Q: What are the target and the starting antibody?

A: The target is the bacterial osmotically inducible protein OsmC: MSTEIEVSFPGNLKVEAKIGEFIIPTDQPEKSGGDGSAPTPFNLFAASIVTCAGFFAIKFCRTRDIATDGMKLKMNYDWDKETKRYAKMTMQLTLPDNFPAKYQTPLLRALDQCLVMEHIHNPPEFETSIVSS

The binder starts as this antibody Fv: VH: DVQLQESGPSLVKPSQTLSLTCSVTGDTIGLFRWSWIRKFPGNRLEYMGYVNIHLMTNYNPSLKSRISITRDTSKNQYYLDLNSVTTEDTATYYCANLVDDYWGQGTLVTVSA VL: DIVLTQSPATLSVTPGNSVSLSCRASQSNKYFLHWYQQKSHESPRLLIKANSELESGIPSRFSGSGSGTDFTLSINSVETEDFGMYFCQQEYYTTVTFGGGTKLEIK

Predicted starting complex, target first:
Amino acid sequence: MSTEIEVSFPGNLKVEAKIGEFIIPTDQPEKSGGDGSAPTPFNLFAASIVTCAGFFAIKFCRTRDIATDGMKLKMNYDWDKETKRYAKMTMQLTLPDNFPAKYQTPLLRALDQCLVMEHIHNPPEFETSIVSS
Amino acid sequence: DVQLQESGPSLVKPSQTLSLTCSVTGDTIGLFRWSWIRKFPGNRLEYMGYVNIHLMTNYNPSLKSRISITRDTSKNQYYLDLNSVTTEDTATYYCANLVDDYWGQGTLVTVSA
Amino acid sequence: DIVLTQSPATLSVTPGNSVSLSCRASQSNKYFLHWYQQKSHESPRLLIKANSELESGIPSRFSGSGSGTDFTLSINSVETEDFGMYFCQQEYYTTVTFGGGTKLEIK
């Protein structure tokens, strides 16, 4: 069984992905010729990292009966002019209210173990082919 | 309240496969990576690798194609297979979860003709 | 790969004296430098997590410090139950590395 994502091209530099019933729009900034109407594909790459970490944080708390009220997770990534890439991504976790001190380090250790991070550090093989319609 | 227990042979002949089982008891929900670590006679620790809750694995490059770590969720067990062993694989083997500091008691495996 | 170099390899001390154990990482990794103790015939146990955080149930005579590439485990007034092996450990994404260890023994 495989998961399929099909894209469509609704105009200009827009590209939409369909995953089951979900529609995910992407675009490019105006300075790059787009309409600035949606996040870029790279914004979605970054979003997948931080949301996957967020899922693990929720799972960590739930299995230990820790309420998640007040928990926040942010990620910053900036263009590194010297290396010409986004060389560093940093996450900032705000702990839930009344979070037990003994679990702070275990929670941080768990965030790096999410599925998206696993695939970044152990990447899949990529194959591309041209097919006839 | 999680407990880990290694089991398997204490003696393996060179060129054979070393096979160990880690039996886990207690609530393992939220424990994402399950590791094998070994301690050599000179008191050096070596991280061997892990299997995660998605059955993905990551192995120490020094062990490359010799190592396999697998998990049977229904039995609450995970396994180490180390192929083509030599006397240099003589060590005490531990199963562990490092996030919450759970370790088995360790099992000494001697590789000797 | 990150290499953790511990020194000294062996440290002889009279109970009551204080000691410091060194761990040097081959490159900077800001997260998850941990210290473990392993006594004879026992499994390792966590002493210090995230460079300096004392694990619950560990005596306050243990402390950790350092950042970047240089890390130190300090034991104030060593007690006889403290003799054994000490390891630093670091996580760098999917890679887990242990230092070579320091043996703390009675002088």

Q: Where do they meet?

A: All structures and binding outcomes here are in silico predictions, based on how a model rates the interface. Numbering is sequential along each chain, not a standard antibody scheme. HC and LC mark the binder's heavy and light chains, and residues without a prefix are the target's.

The site is mostly helical, taking in F56 to R64 and K102 to H121. R109 meets LC H34, Q89 and E91 and the backbone of HC L98. E118 pairs with HC R33 and hydrogen bonds to HC Y50 and N52. The best design so far serves as the template for each new one.

Q: What happens with HC T57->S in CDR-H2 and LC T94->N in CDR-L3?

A: The design ranks about level with the template, which stays. HC T57 only grazes N122, and serine has no lasting contact. LC N94 keeps threonine's packing on H121 and adds hydrogen bonds to E118 and H121. These may do little more than replace bonds to water.

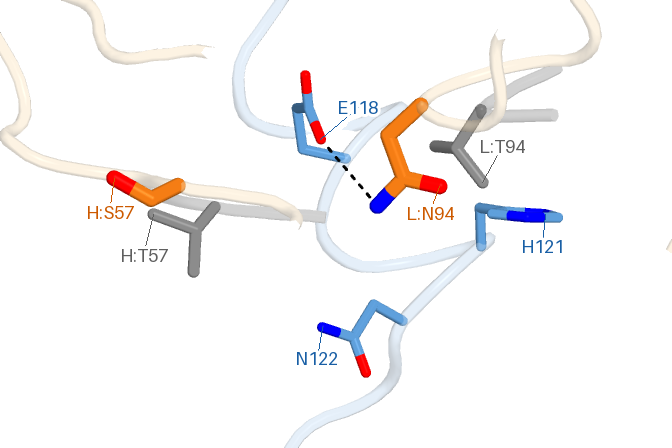
LC T94->N/HC T57->S near E118, H121 and N122, with old side chains gray, new ones orange and target residues blue. Here and below, any dashes link polar atoms that lie close in one sampled model; some don't hold up in repeat predictions, and the text doesn't count them.

Q: What about HC L98->Y in CDR-H3?

A: It ranks far worse and is dropped. Leucine's backbone hydrogen bonds to R109, while the tyrosine design has no reliable pose. The ring may be too bulky here, but there are no contacts to confirm that.

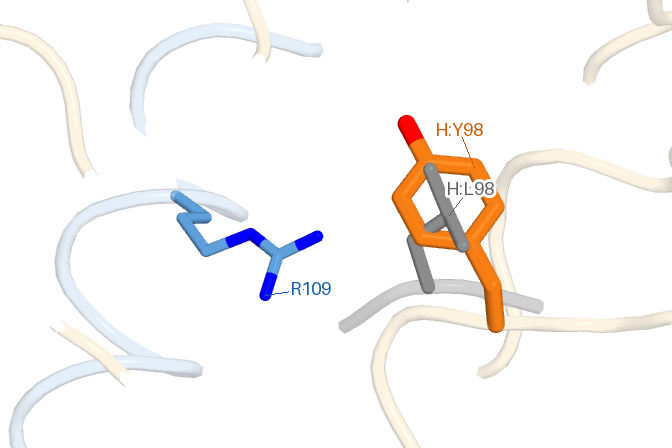
HC L98->Y beside R109.

Q: And HC M56->Q in CDR-H2, with LC E91->D/Y93->F in CDR-L3?

A: This combination underperforms in silico and is set aside. In the template, HC M56 packs on E118 and H119, LC E91 forms a salt bridge with R109, and LC Y93 lies against M117 and H121. The new design cannot be placed with confidence, so its contacts offer no explanation.

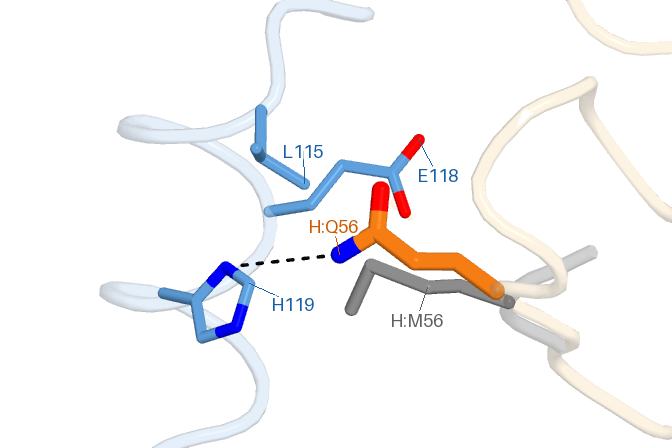
HC M56->Q with L115, E118 and H119.

Q: How does LC E91->D do alone?

A: The ranking is essentially unchanged, and the template keeps glutamate. The shorter aspartate loses its packing on R109 but holds the salt bridge, so charge seems to matter more than length. The previous loss therefore probably involves the other substitutions, alone or in combination.

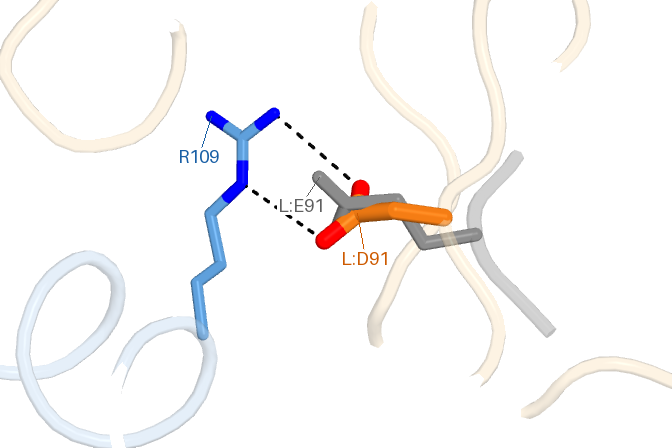
LC E91->D beside R109.

Q: What does LC T94->I do?

A: It ranks better and becomes the template. Isoleucine packs on E118 as well as H121, while LC Y92 gains contact with H121 and LC Y93 with D112. Since the asparagine design only tied, nonpolar coverage seems more useful here than extra hydrogen bonds.

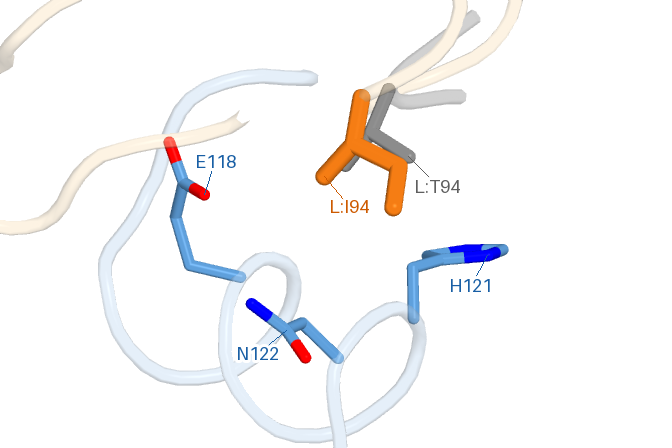
LC T94->I with E118, H121 and N122.

Q: How does HC Y50->H in CDR-H2 fare?

A: Worse than the template, so tyrosine stays. It both packs on E118 and hydrogen bonds to it, whereas histidine hardly reaches that residue, probably because it is shorter. New contacts from HC M56 and N58 to N122 apparently do not compensate.

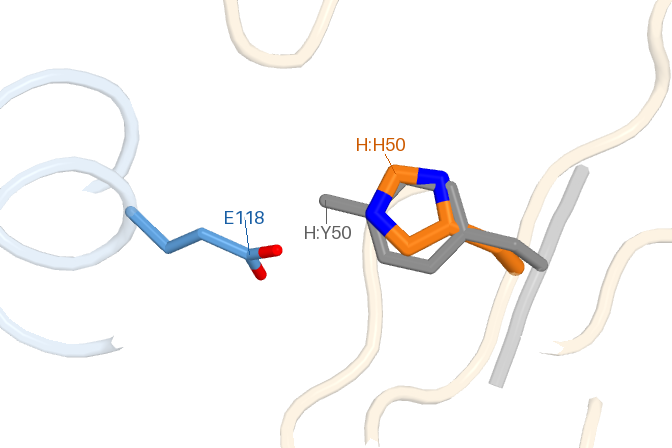
HC Y50->H beside E118.

Q: What comes of HC G30->R/V99->I, in CDR-H1 and CDR-H3?

A: The pair outperforms the template in silico, and both are carried forward. HC R30 keeps glycine's backbone hydrogen bond to R64 and adds packing against it, despite their like charges. HC I99 extends valine's contacts with P106 and R109 to A110 and Q113, and HC I53 now meets F56 and K59. Fuller packing is a plausible cause, though neither substitution can be credited alone.

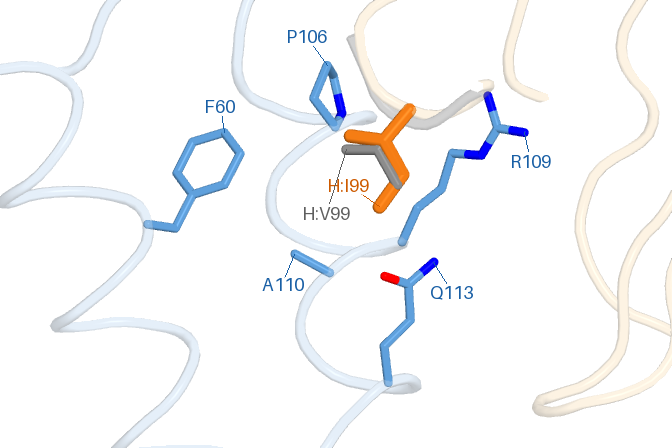
HC V99->I among F60, P106, R109, A110 and Q113.

Q: And HC R33->K/Y50->F/L98->F, one in each heavy-chain CDR?

A: That design ranks far worse and is discarded. HC K33 still packs on Q113 but loses arginine's salt bridge to E118. HC F50, lacking the hydroxyl, loses steady contact with the target. HC F98 makes a backbone hydrogen bond to R109, which leucine only brushes in this template. Depriving E118 of two partners is a likely cause, although the ring at HC 98 may contribute.

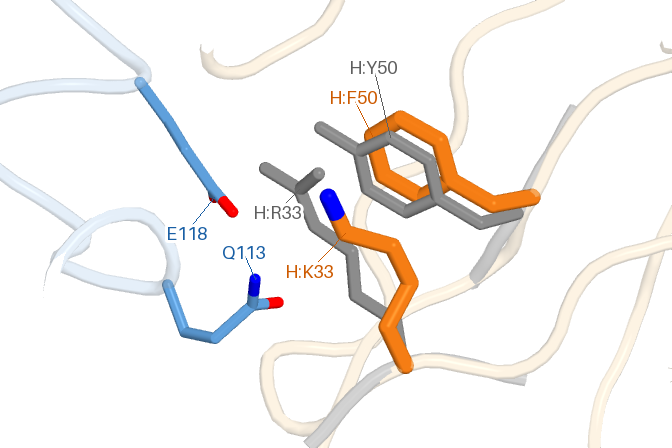
HC R33->K/Y50->F with Q113 and E118.

Q: What is the result of LC Y31->K in CDR-L1?

A: The design ranks better and takes over as the template. Tyrosine scarcely contacts D112, whereas lysine forms a salt bridge with it. A long, positive side chain appears to suit this acidic spot.

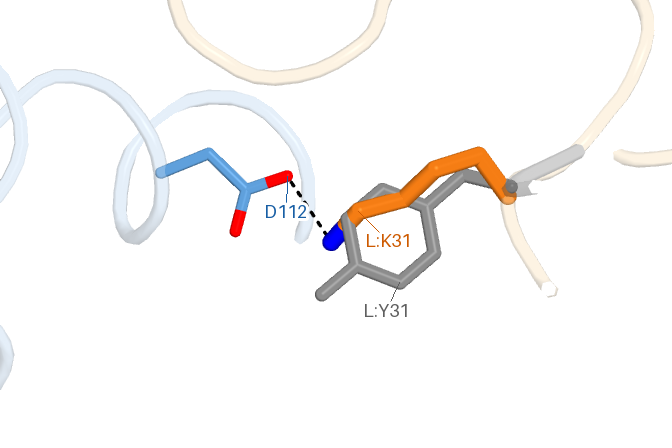
LC Y31->K beside D112.

Q: What about HC F32->N in CDR-H1?

A: It underperforms by a wide margin in silico, so phenylalanine remains. The ring packs on F56, K59, F60 and A110, while the small, polar asparagine just skims K59 and Q113. HC I29 and R30 also lose contacts with T63 and R64, suggesting that the ring anchors the loop on this largely hydrophobic patch.

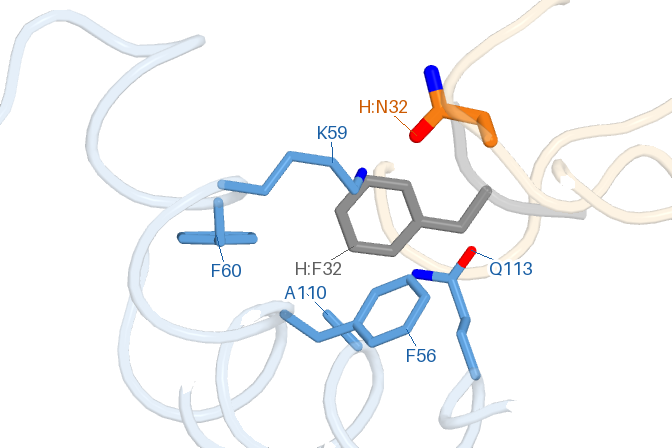
HC F32->N among F56, K59, F60, A110 and Q113.

Q: How about HC I29->P/R30->L with LC Y93->N?

A: Together they rank far worse, and none is kept. Packing at HC 29 moves from T63 to R64, while HC L30 lies on K59 and T63 and loses the backbone bond to R64. LC N93 hydrogen bonds to the M117 backbone and still touches H121, but gives up tyrosine's packing on D112 and M117. Either a rearranged CDR-H1 or the missing ring could be responsible.

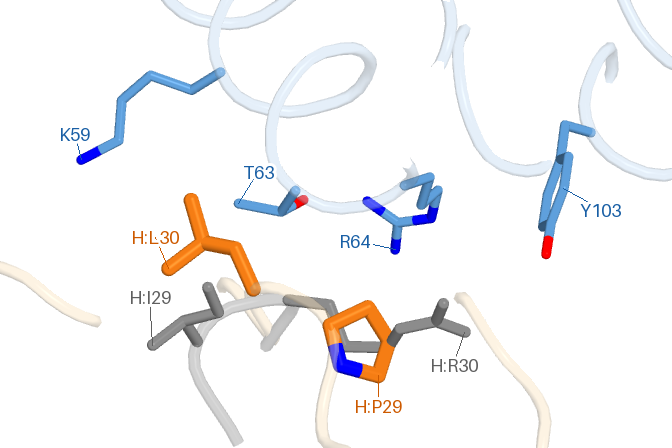
HC R30->L/I29->P with K59, T63, R64 and Y103.

Q: Where does HC D100->H in CDR-H3 land?

A: Far below the template, which keeps aspartate and its salt bridge to R64. Histidine hydrogen bonds to R64 and packs on it, F60 and Y103, but has no negative charge. R64 pairs with HC D27 instead, and HC I29 and R30 lose contacts. The original charge pair may hold R64 where CDR-H1 can use it.

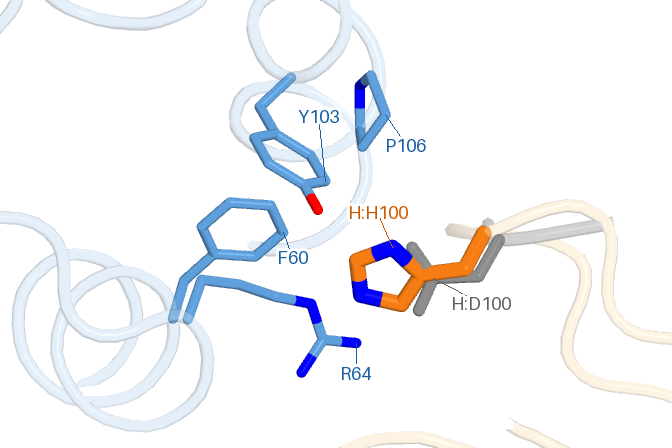
HC D100->H with F60, R64, Y103 and P106.

Q: And HC D27->Y in CDR-H1?

A: This one ranks worse and is left behind. Aspartate has only a glancing contact with T63, and tyrosine gains a hydrogen bond to R64. However, HC I29 leaves T63 and HC R30 loses its backbone bond to R64, so the new bond seems to cost more than it brings.

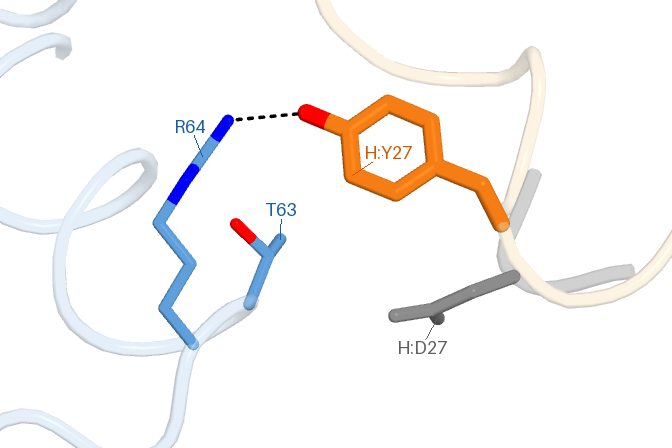
HC D27->Y near T63 and R64.

Q: What happens with HC I29->D/L55->G and LC S56->F, in CDR-H1, CDR-H2 and CDR-L2?

A: The design outperforms the template in silico and replaces it. HC D29 packs on T63 as isoleucine does, and the other two positions have no stable target contact before or after. The contacts do not explain the gain or assign it to one substitution.

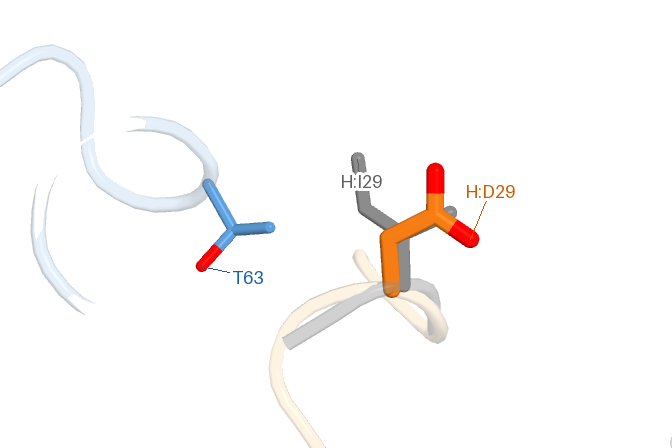
HC I29->D beside T63.

Q: Which design is best overall?

A: That last one, which ranks far better than the start and has a confidently predicted interface. It carries HC I29->D/G30->R/L55->G/V99->I and LC Y31->K/S56->F/T94->I.

Its sequence is: VH: DVQLQESGPSLVKPSQTLSLTCSVTGDTDRLFRWSWIRKFPGNRLEYMGYVNIHGMTNYNPSLKSRISITRDTSKNQYYLDLNSVTTEDTATYYCANLIDDYWGQGTLVTVSA VL: DIVLTQSPATLSVTPGNSVSLSCRASQSNKKFLHWYQQKSHESPRLLIKANSELEFGIPSRFSGSGSGTDFTLSINSVETEDFGMYFCQQEYYITVTFGGGTKLEIK

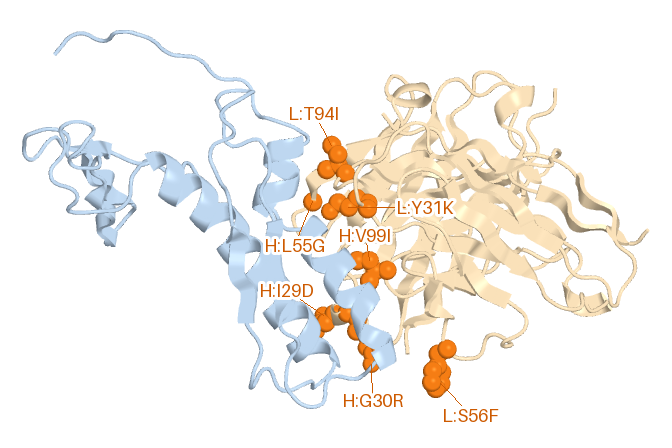
The final complex, with the target pale blue, the binder pale orange and side chains that differ from the start as orange spheres.

Q: What does this target want from a binder?

A: The predictions favor matched charges: HC R33 for E118, supported by the HC Y50 hydroxyl, HC D100 for R64, LC K31 for D112, and either acid at LC 91 for R109. They also favor packing, with the HC F32 ring against F56 and F60 and LC I94 against E118 and H121. HC R30 and I99 are supported as a pair.

They argue against aromatic rings at HC 98, a small polar residue at HC 32, and removing the partners of E118 or R64. New hydrogen bonds are not expected to help when they come at the cost of the CDR-H1 contacts with T63 and R64.